Target, a CAP domain-containing protein from Actinomycetes: MTSLEKQVFDNVNAQRTANGCAALVVDASLQKAAHDYAAEMVRTHNFSHTSASGKSPTDRVKDAGYTRGGVGENIAMGFEGDPNGVVNNATYGWMSSSGHRANILNCGYTRTGVGYDSGNIDPNYADGSWVQVFG

Starting minibinder, 85 residues: QKEKEVEKYIEEIKKIAEEMKKLAKKKGMKLDYFIVVIKNKDGKYQLFAGASIILDEDDDDLFKELDKEIQKLFKKAKKIFKKMN

A model of the two together, with the target as the first chain:
């Protein structure tokens, strides 16, 4: 887990504990899947929960060795170098989006991984690629 | 006048993001999306986007079909955005 990935992890856990959920723990398989997918979206220029090779979030975490069921995923492009912004920006951070917020505040998740790549997924969008997977 | 055209394009992009959300709800999938236009300090417009999914049951075919339609909508937003620059 890189420094910026850890800052997102910490920001997300701060939001969870403030809202009555247990803090998530890093899972090695979820971390590998999230880290690799943030880079893959940049490399393939594909912003989607379905990878360029057709893999779902469930497929990607299974490929990384995750054996539990039930997966959530938040992705974003933009926010280069801004782990607080991707989570907490008051207008368009993950906590300001109902579906993204629902993943973060789902108390049923216990495990996570966070991925970041500084590259550009699409020239018309701001730099930065972010992935968080939950399990 | 130019500013009025930019506001029109921003509104069109907002409608596309709402269309993505409506399409996901129609399919009964727990998906959400945002697309935001931001003017940076250099005066240029940039897009930010996010997507989220919750998978309670593995239904890859339904998700893949919905995602194809969502990607068409992202492309539509990009076409509109190019008119702003």
């Amino acid at each position: 887990m890189t420094s910026l990935e850890k800052q997102v992890f910490d920001n997300v856990n701060a939001q969870r504990t403030a809202n009555g959920c247990a803090a998530l723990v890093v899972d090695a398989s979820l971390q590998k899947a999230a880290h690799d997918y943030a880079a893959e979206m940049v490399r393939t220029h594909n912003f989607s929960h379905t990878s360029a090779s057709g893999k779902s979030p469930t497929d990607r975490v299974k490929d990384a060795g995750y054996t539990r069921g039930g997966v959530g995923e938040n992705i974003a492009m933009g926010f280069e170098g801004d782990p607080n912004g991707v989570v907490n920006n008051a207008t368009y951070g993950w906590m300001s989006s109902s579906g993204h917020r629902a993943n973060i505040l789902n108390c049923g998740y216990t495990r996570t991984g966070v991925g970041y790549d500084s590259g550009n997924i699409d020239p018309n969008y701001a730099d930065g690629s972010w992935v968080q997977v939950f399990g | 006048q130019k500013e009025k055209e930019v506001e029109k394009y921003i509104e069109e992009i907002k409608k596309i993001a709402e269309e993505m959300k409506k399409l996901a709800k129609k399919k009964g999938m727990k998906l959400d999306y945002f697309i935001v236009v931001i003017k940076n300090k250099d005066g240029k417009y940039q897009l930010f986007a996010g997507a989220s999914i919750i998978l309670d049951e593995d239904d890859d075919d339904l998700f893949k079909e919905l995602d194809k339609e969502i990607q068409k909508l992202f492309k539509k937003a990009k076409k509109i955005f190019k008119k702003m620059n």

The binder's second strand paired backbone to backbone with target Glu73, Ile75 and Met77, beside target His49 and His100. Its first strand lay against target Tyr92 and Ser97 to His100, and its second helix against target loops bearing Phe47, Ser56 and Asn124. All structures and outcomes here were computed, not measured in an assay.

## Variant 1

Binder alanine 51 to glutamine, aspartate 58 to serine and phenylalanine 74 to tyrosine were evaluated together, and the prediction was unfavorable. Gln51 added a hydrogen bond to the target Phe47 backbone, Tyr74 still leaned on that residue, and position 58 made no lasting contact. These contacts did not explain the decline.

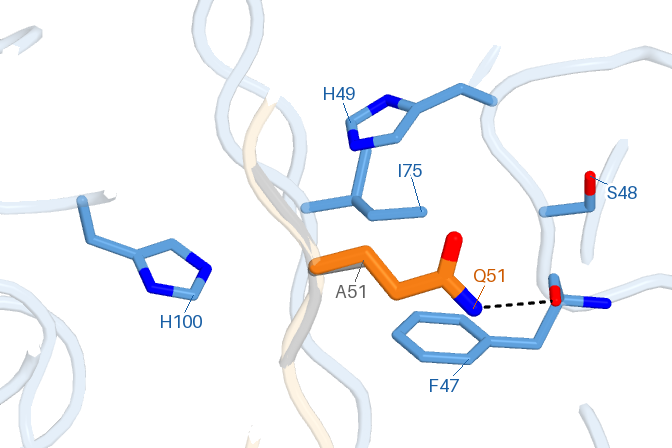
Alanine 51 to glutamine near target Phe47, His49 and Ile75, with the old side chain gray, the new one orange and target residues blue. Only one of the repeated predictions is pictured each time, with dashes for its possible hydrogen bonds; the description keeps to bonds found in a majority of the models.

## Variant 2

When binder isoleucine 53 to valine was modeled, the complex was essentially unaffected. Valine lost side-chain contact with target Glu73, apparently dispensable, but kept the backbone bonds and packing against target His49. The baseline was retained.

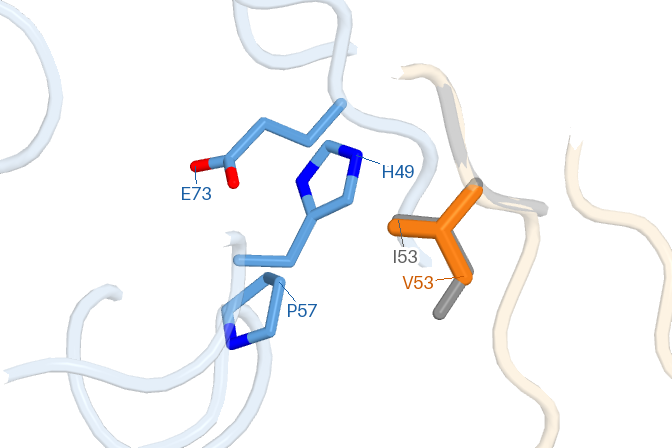
Isoleucine 53 to valine near target His49, Pro57 and Glu73.

## Variant 3

With binder alanine 49 to tyrosine, aspartate 58 to tyrosine and glutamine 71 to tryptophan, predicted affinity fell sharply. No reliable arrangement of the complex emerged. Ala49 had nestled among target Phe47, Met77 and Tyr125, where a ring might not fit, but no mutation was tested alone.

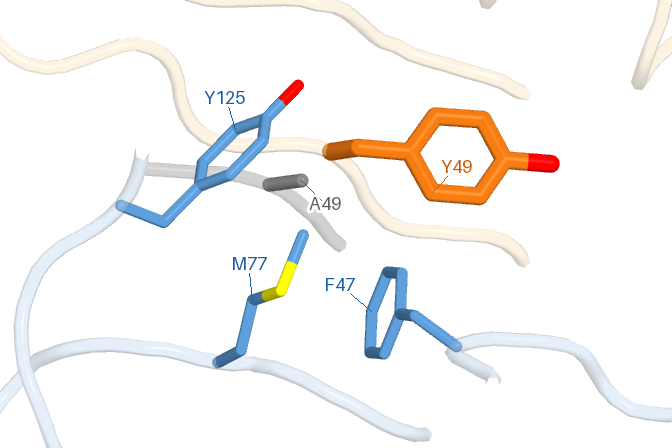
Alanine 49 to tyrosine near target Phe47, Met77 and Tyr125.

## Variant 4

Combining binder aspartate 32 to serine, alanine 51 to glycine and leucine 55 to glutamine gave a predicted binder about equal to the baseline, which stayed. Ser32 let go of target Ser97 to Gly99, and Gly51 kept only backbone bonds. Gln55 traded packing against target Pro57 for hydrogen bonds to target Ser56 and Thr58, so gains may have offset losses.

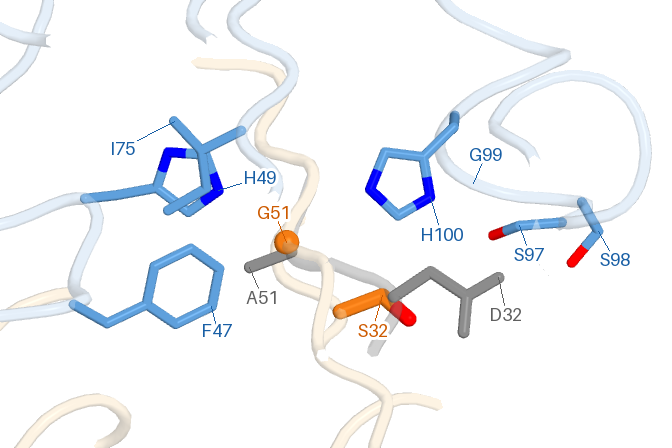
Alanine 51 to glycine and aspartate 32 to serine near target His49, Ile75 and Ser97 to His100.

## Variant 5

For binder glycine 50 to glutamate, alanine 51 to serine and isoleucine 53 to valine, the computed verdict was unfavorable. Glu50 pressed against target Ala76, Trp94 and His100, while Ser51 gained a hydrogen bond to target His49 but left target Phe47. Valine alone had been neutral, which suggested a cost at position 50, 51 or both.

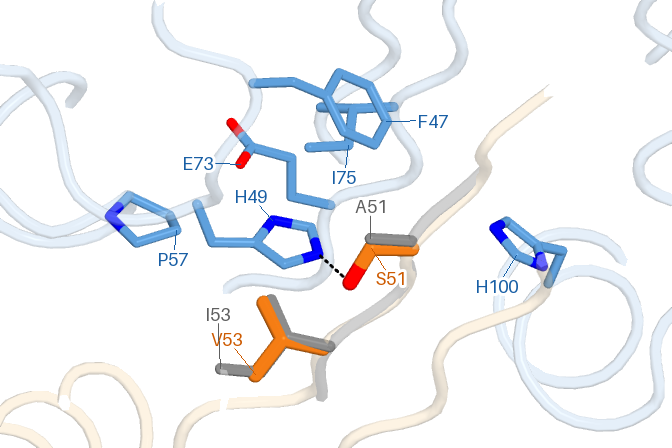
Alanine 51 to serine and isoleucine 53 to valine near target Phe47, His49 and Glu73.

## Variant 6

When binder isoleucine 54 to glutamine was modeled, the complex was stabilized. Isoleucine had merely rested against target Asn103, whereas glutamine hydrogen-bonded to it, probably a better match for that polar amide. This variant became the baseline.

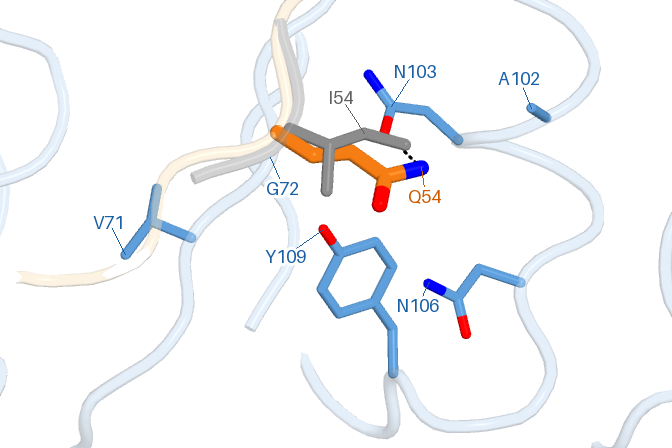
Isoleucine 54 to glutamine near target Ala102, Asn103 and Asn106.

## Variant 7

Binder alanine 51 to serine, on its own, lowered predicted affinity relative to the new baseline. Serine preserved the packing against target Phe47, His49 and Ile75 and added a hydrogen bond to His49. That bond may not have repaid the cost of burying a hydroxyl among largely nonpolar neighbors.

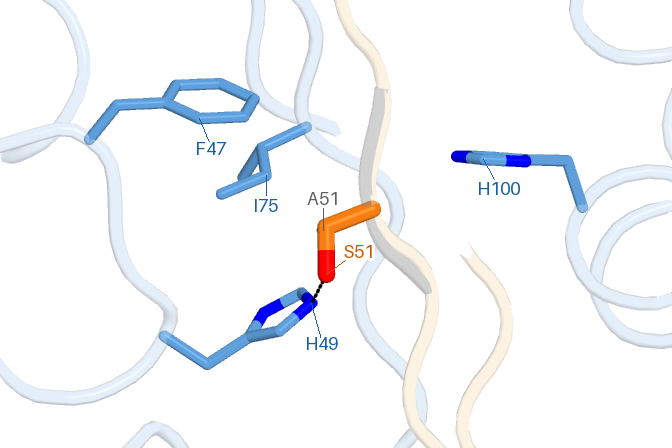
Alanine 51 to serine near target Phe47, His49 and Ile75.

## Variant 8

The binder isoleucine 53 to tyrosine variant looked, in the model, like a weaker binder than the baseline. The ring reached target Pro57, but binder Leu55 lost its contact there, and binder Ser52 and Asp60 lost hydrogen bonds to target His100 and Ser56. The added bulk probably disturbed its neighbors.

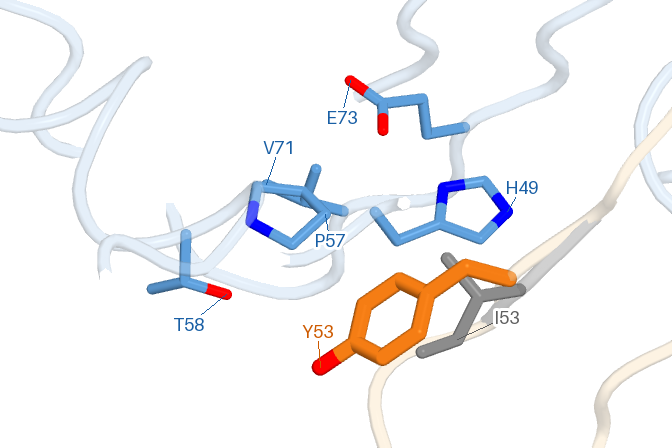
Isoleucine 53 to tyrosine near target His49, Pro57 and Glu73.

## Variant 9

Binder glutamine 71 to asparagine was evaluated, and the prediction was strongly unfavorable. Glutamine had hydrogen-bonded from the helix to the backbone of target Phe47. Asparagine, one methylene shorter, only grazed target Phe47 and Ser48, suggesting that reach was essential.

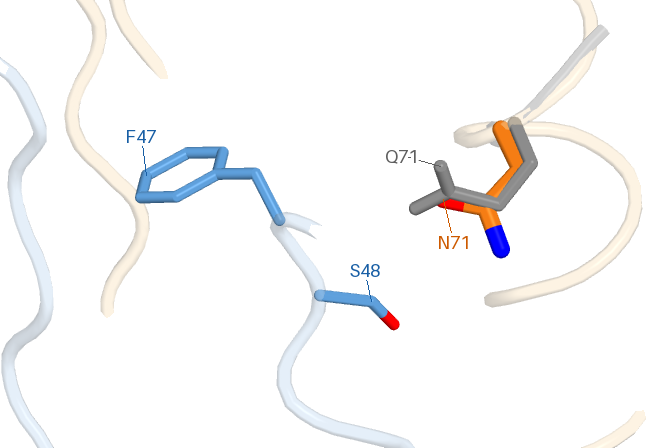
Glutamine 71 to asparagine near target Phe47 and Ser48.

## Variant 10

When binder aspartate 32 to glutamate, isoleucine 38 to valine and lysine 82 to arginine were modeled, the complex was greatly destabilized. Glu32 lost the hydrogen bond to target Ser97, Val38 still met target Tyr92, and position 82 remained peripheral. Binder Gln71 and Ala51 also lost their hold on target Phe47, a possible cause that could not be traced to one mutation.

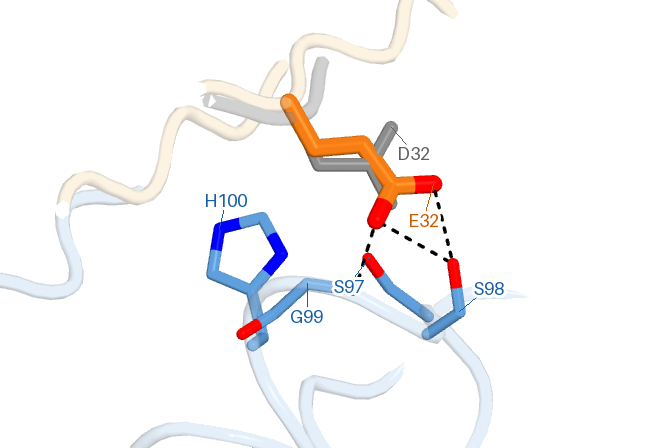
Aspartate 32 to glutamate near target Ser97, Ser98 and Gly99.

## Variant 11

With binder glycine 50 to threonine, alanine 51 to lysine and phenylalanine 81 to histidine, predicted affinity dropped steeply. Thr50 and His81 gained hydrogen bonds to target His100 and Asn124, respectively. Lys51 bonded to the target Phe47 backbone while binder Gln71 lost its bond there, so the two may have competed.

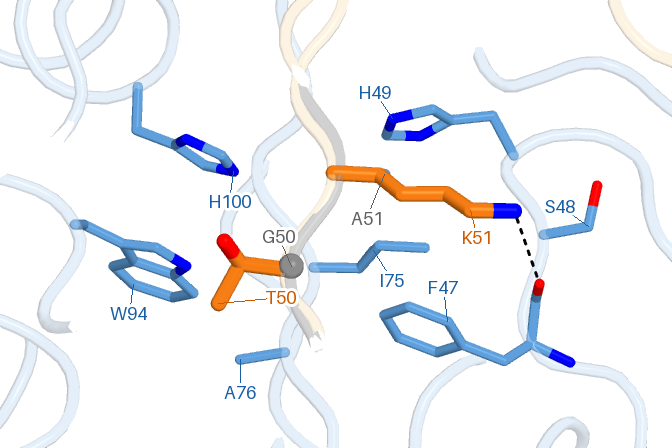
Alanine 51 to lysine and glycine 50 to threonine near target Phe47, Trp94 and His100.

## Variant 12

The binder serine 52 to proline variant was predicted to bind far more weakly than the baseline. Proline lay against target Gly99 and His100 but lacked serine's hydrogen bond to the His100 backbone. Its ring may also have strained the strand.

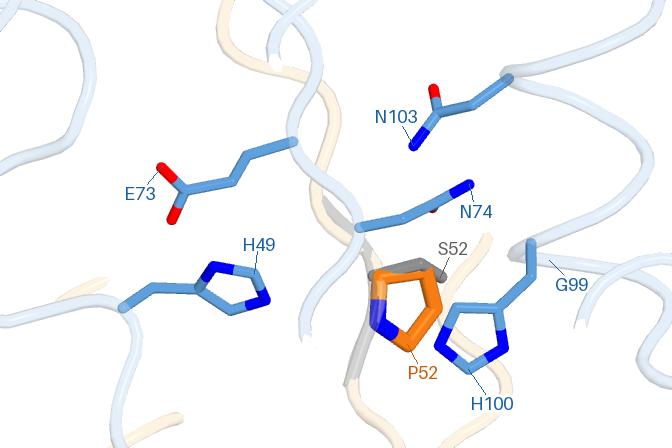
Serine 52 to proline near target His49, Gly99 and His100.

## Variant 13

For binder leucine 47 to glutamate, serine 52 to glutamate and phenylalanine 74 to leucine, the computed verdict was strongly unfavorable. The complex could not be placed with confidence. Charges replaced residues that had packed against target Tyr125 and His100, and the ring facing target Phe47 was removed, but the individual effects were unresolved.

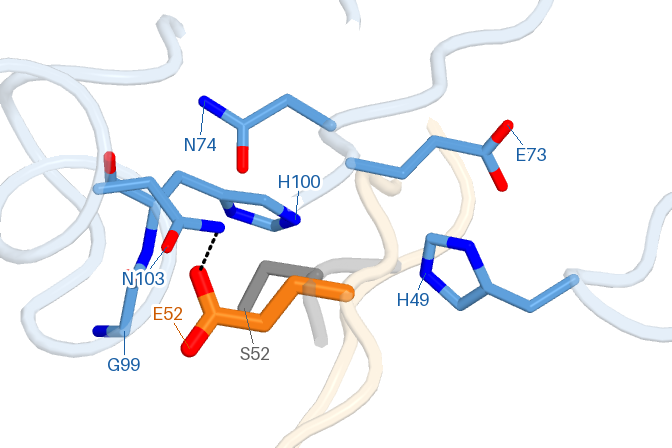
Serine 52 to glutamate near target His49, Gly99 and His100.

## Variant 14

When binder aspartate 32 to methionine, isoleucine 53 to valine and lysine 78 to glycine were modeled, stability was about unchanged, and the baseline stayed. Met32 kept only packing against target Gly99, and Gly78 exchanged the salt bridge with target Asp122 for a backbone bond to target Asn124. The lost interactions seemed replaceable, perhaps through new helix contacts with target Thr50 and Pro57.

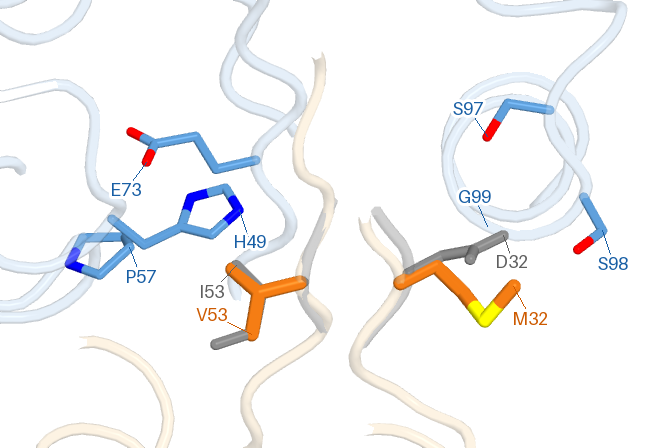
Isoleucine 53 to valine and aspartate 32 to methionine near target His49, Glu73 and Gly99.

## Variant 15

Binder serine 52 to asparagine markedly lowered predicted affinity. Asparagine touched target Asn74 and hydrogen-bonded to the backbone of target Gly99 instead of His100. As with proline, the result suggested that serine's small size and hydroxyl placement mattered.

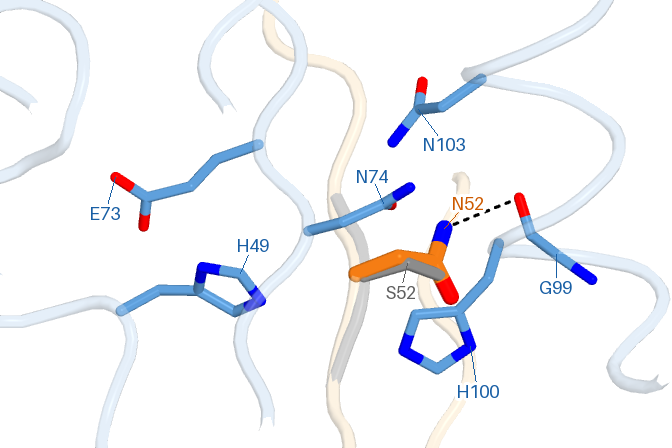
Serine 52 to asparagine near target Asn74, Gly99 and His100.

## Variant 16

Combining binder phenylalanine 48 to leucine, alanine 49 to serine and aspartate 60 to tyrosine gave a better predicted binder, which became the baseline. Leu48 kept contact with target Gly78, Phe79 and Tyr92 but not Ala126, and Ser49 added a hydrogen bond to target Tyr125. Tyr60 packed against target Ser56 instead of hydrogen-bonding to it, and removed a negative charge near target Asp59. Any of these could have contributed.

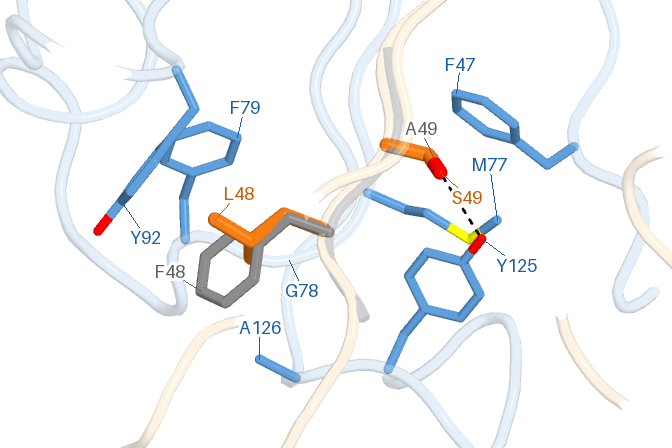
Alanine 49 to serine and phenylalanine 48 to leucine near target Phe79, Tyr92 and Tyr125.

## Variant 17

Binder glycine 50 to isoleucine was evaluated, and the prediction was unfavorable. Isoleucine packed against target Ala76, Phe79, Trp94 and His100, but binder Phe34 lost target Phe79 and Ser97, and binder Asp32 lost its bond to target Ser98. A side chain here probably crowded the first strand away, consistent with the declines in variants containing glutamate or threonine at this position.

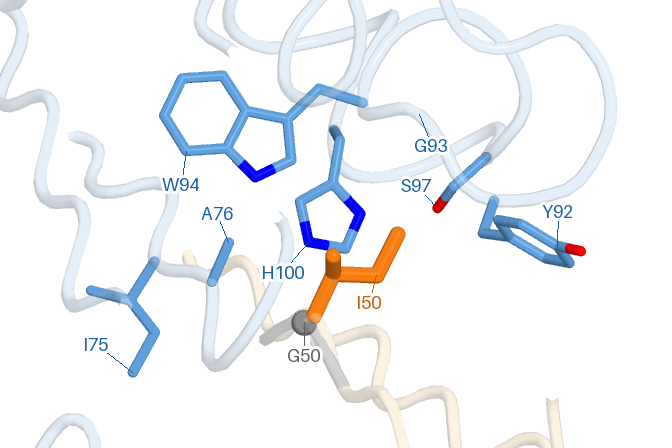
Glycine 50 to isoleucine near target Ala76, Trp94 and His100.

## Final design and target preferences

The best design was variant 16, carrying Leu48, Ser49, Gln54 and Tyr60. It was predicted to bind far better than the starting design, with a confidently modeled interface.

Final sequence: QKEKEVEKYIEEIKKIAEEMKKLAKKKGMKLDYFIVVIKNKDGKYQLLSGASIQLDEDDYDLFKELDKEIQKLFKKAKKIFKKMN

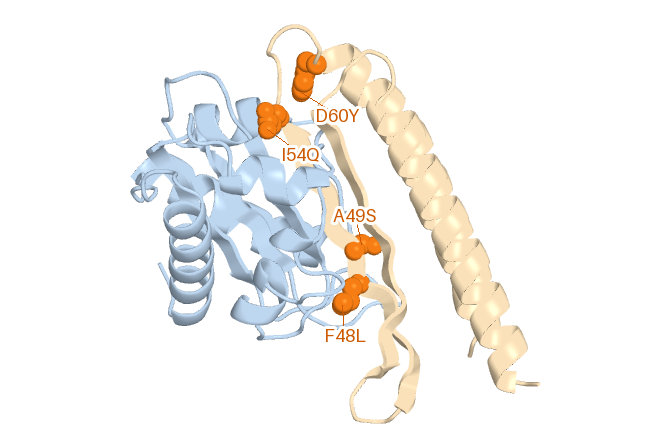
The final complex, with the target pale blue, the binder pale orange and side chains that differ from the start as orange spheres.

The predictions favored a binder strand paired along target Glu73 to Met77, with small central residues: glycine at 50, alanine at 51 and serine at 52. Binder position 53 suited isoleucine or valine, position 54 a polar partner for target Asn103, and position 71 a glutamine long enough to reach the target Phe47 backbone. Leu48, Ser49 and Tyr60 were favored as a set, while binder positions 32 and 78 accepted some replacements in combination.

The changes to avoid were a side chain at binder position 50, a hydroxyl and possibly long side chains at 51, proline or larger polar residues at 52, tyrosine at 53 and a shorter amide at 71. Extra contacts often failed to improve predicted binding when existing ones were displaced.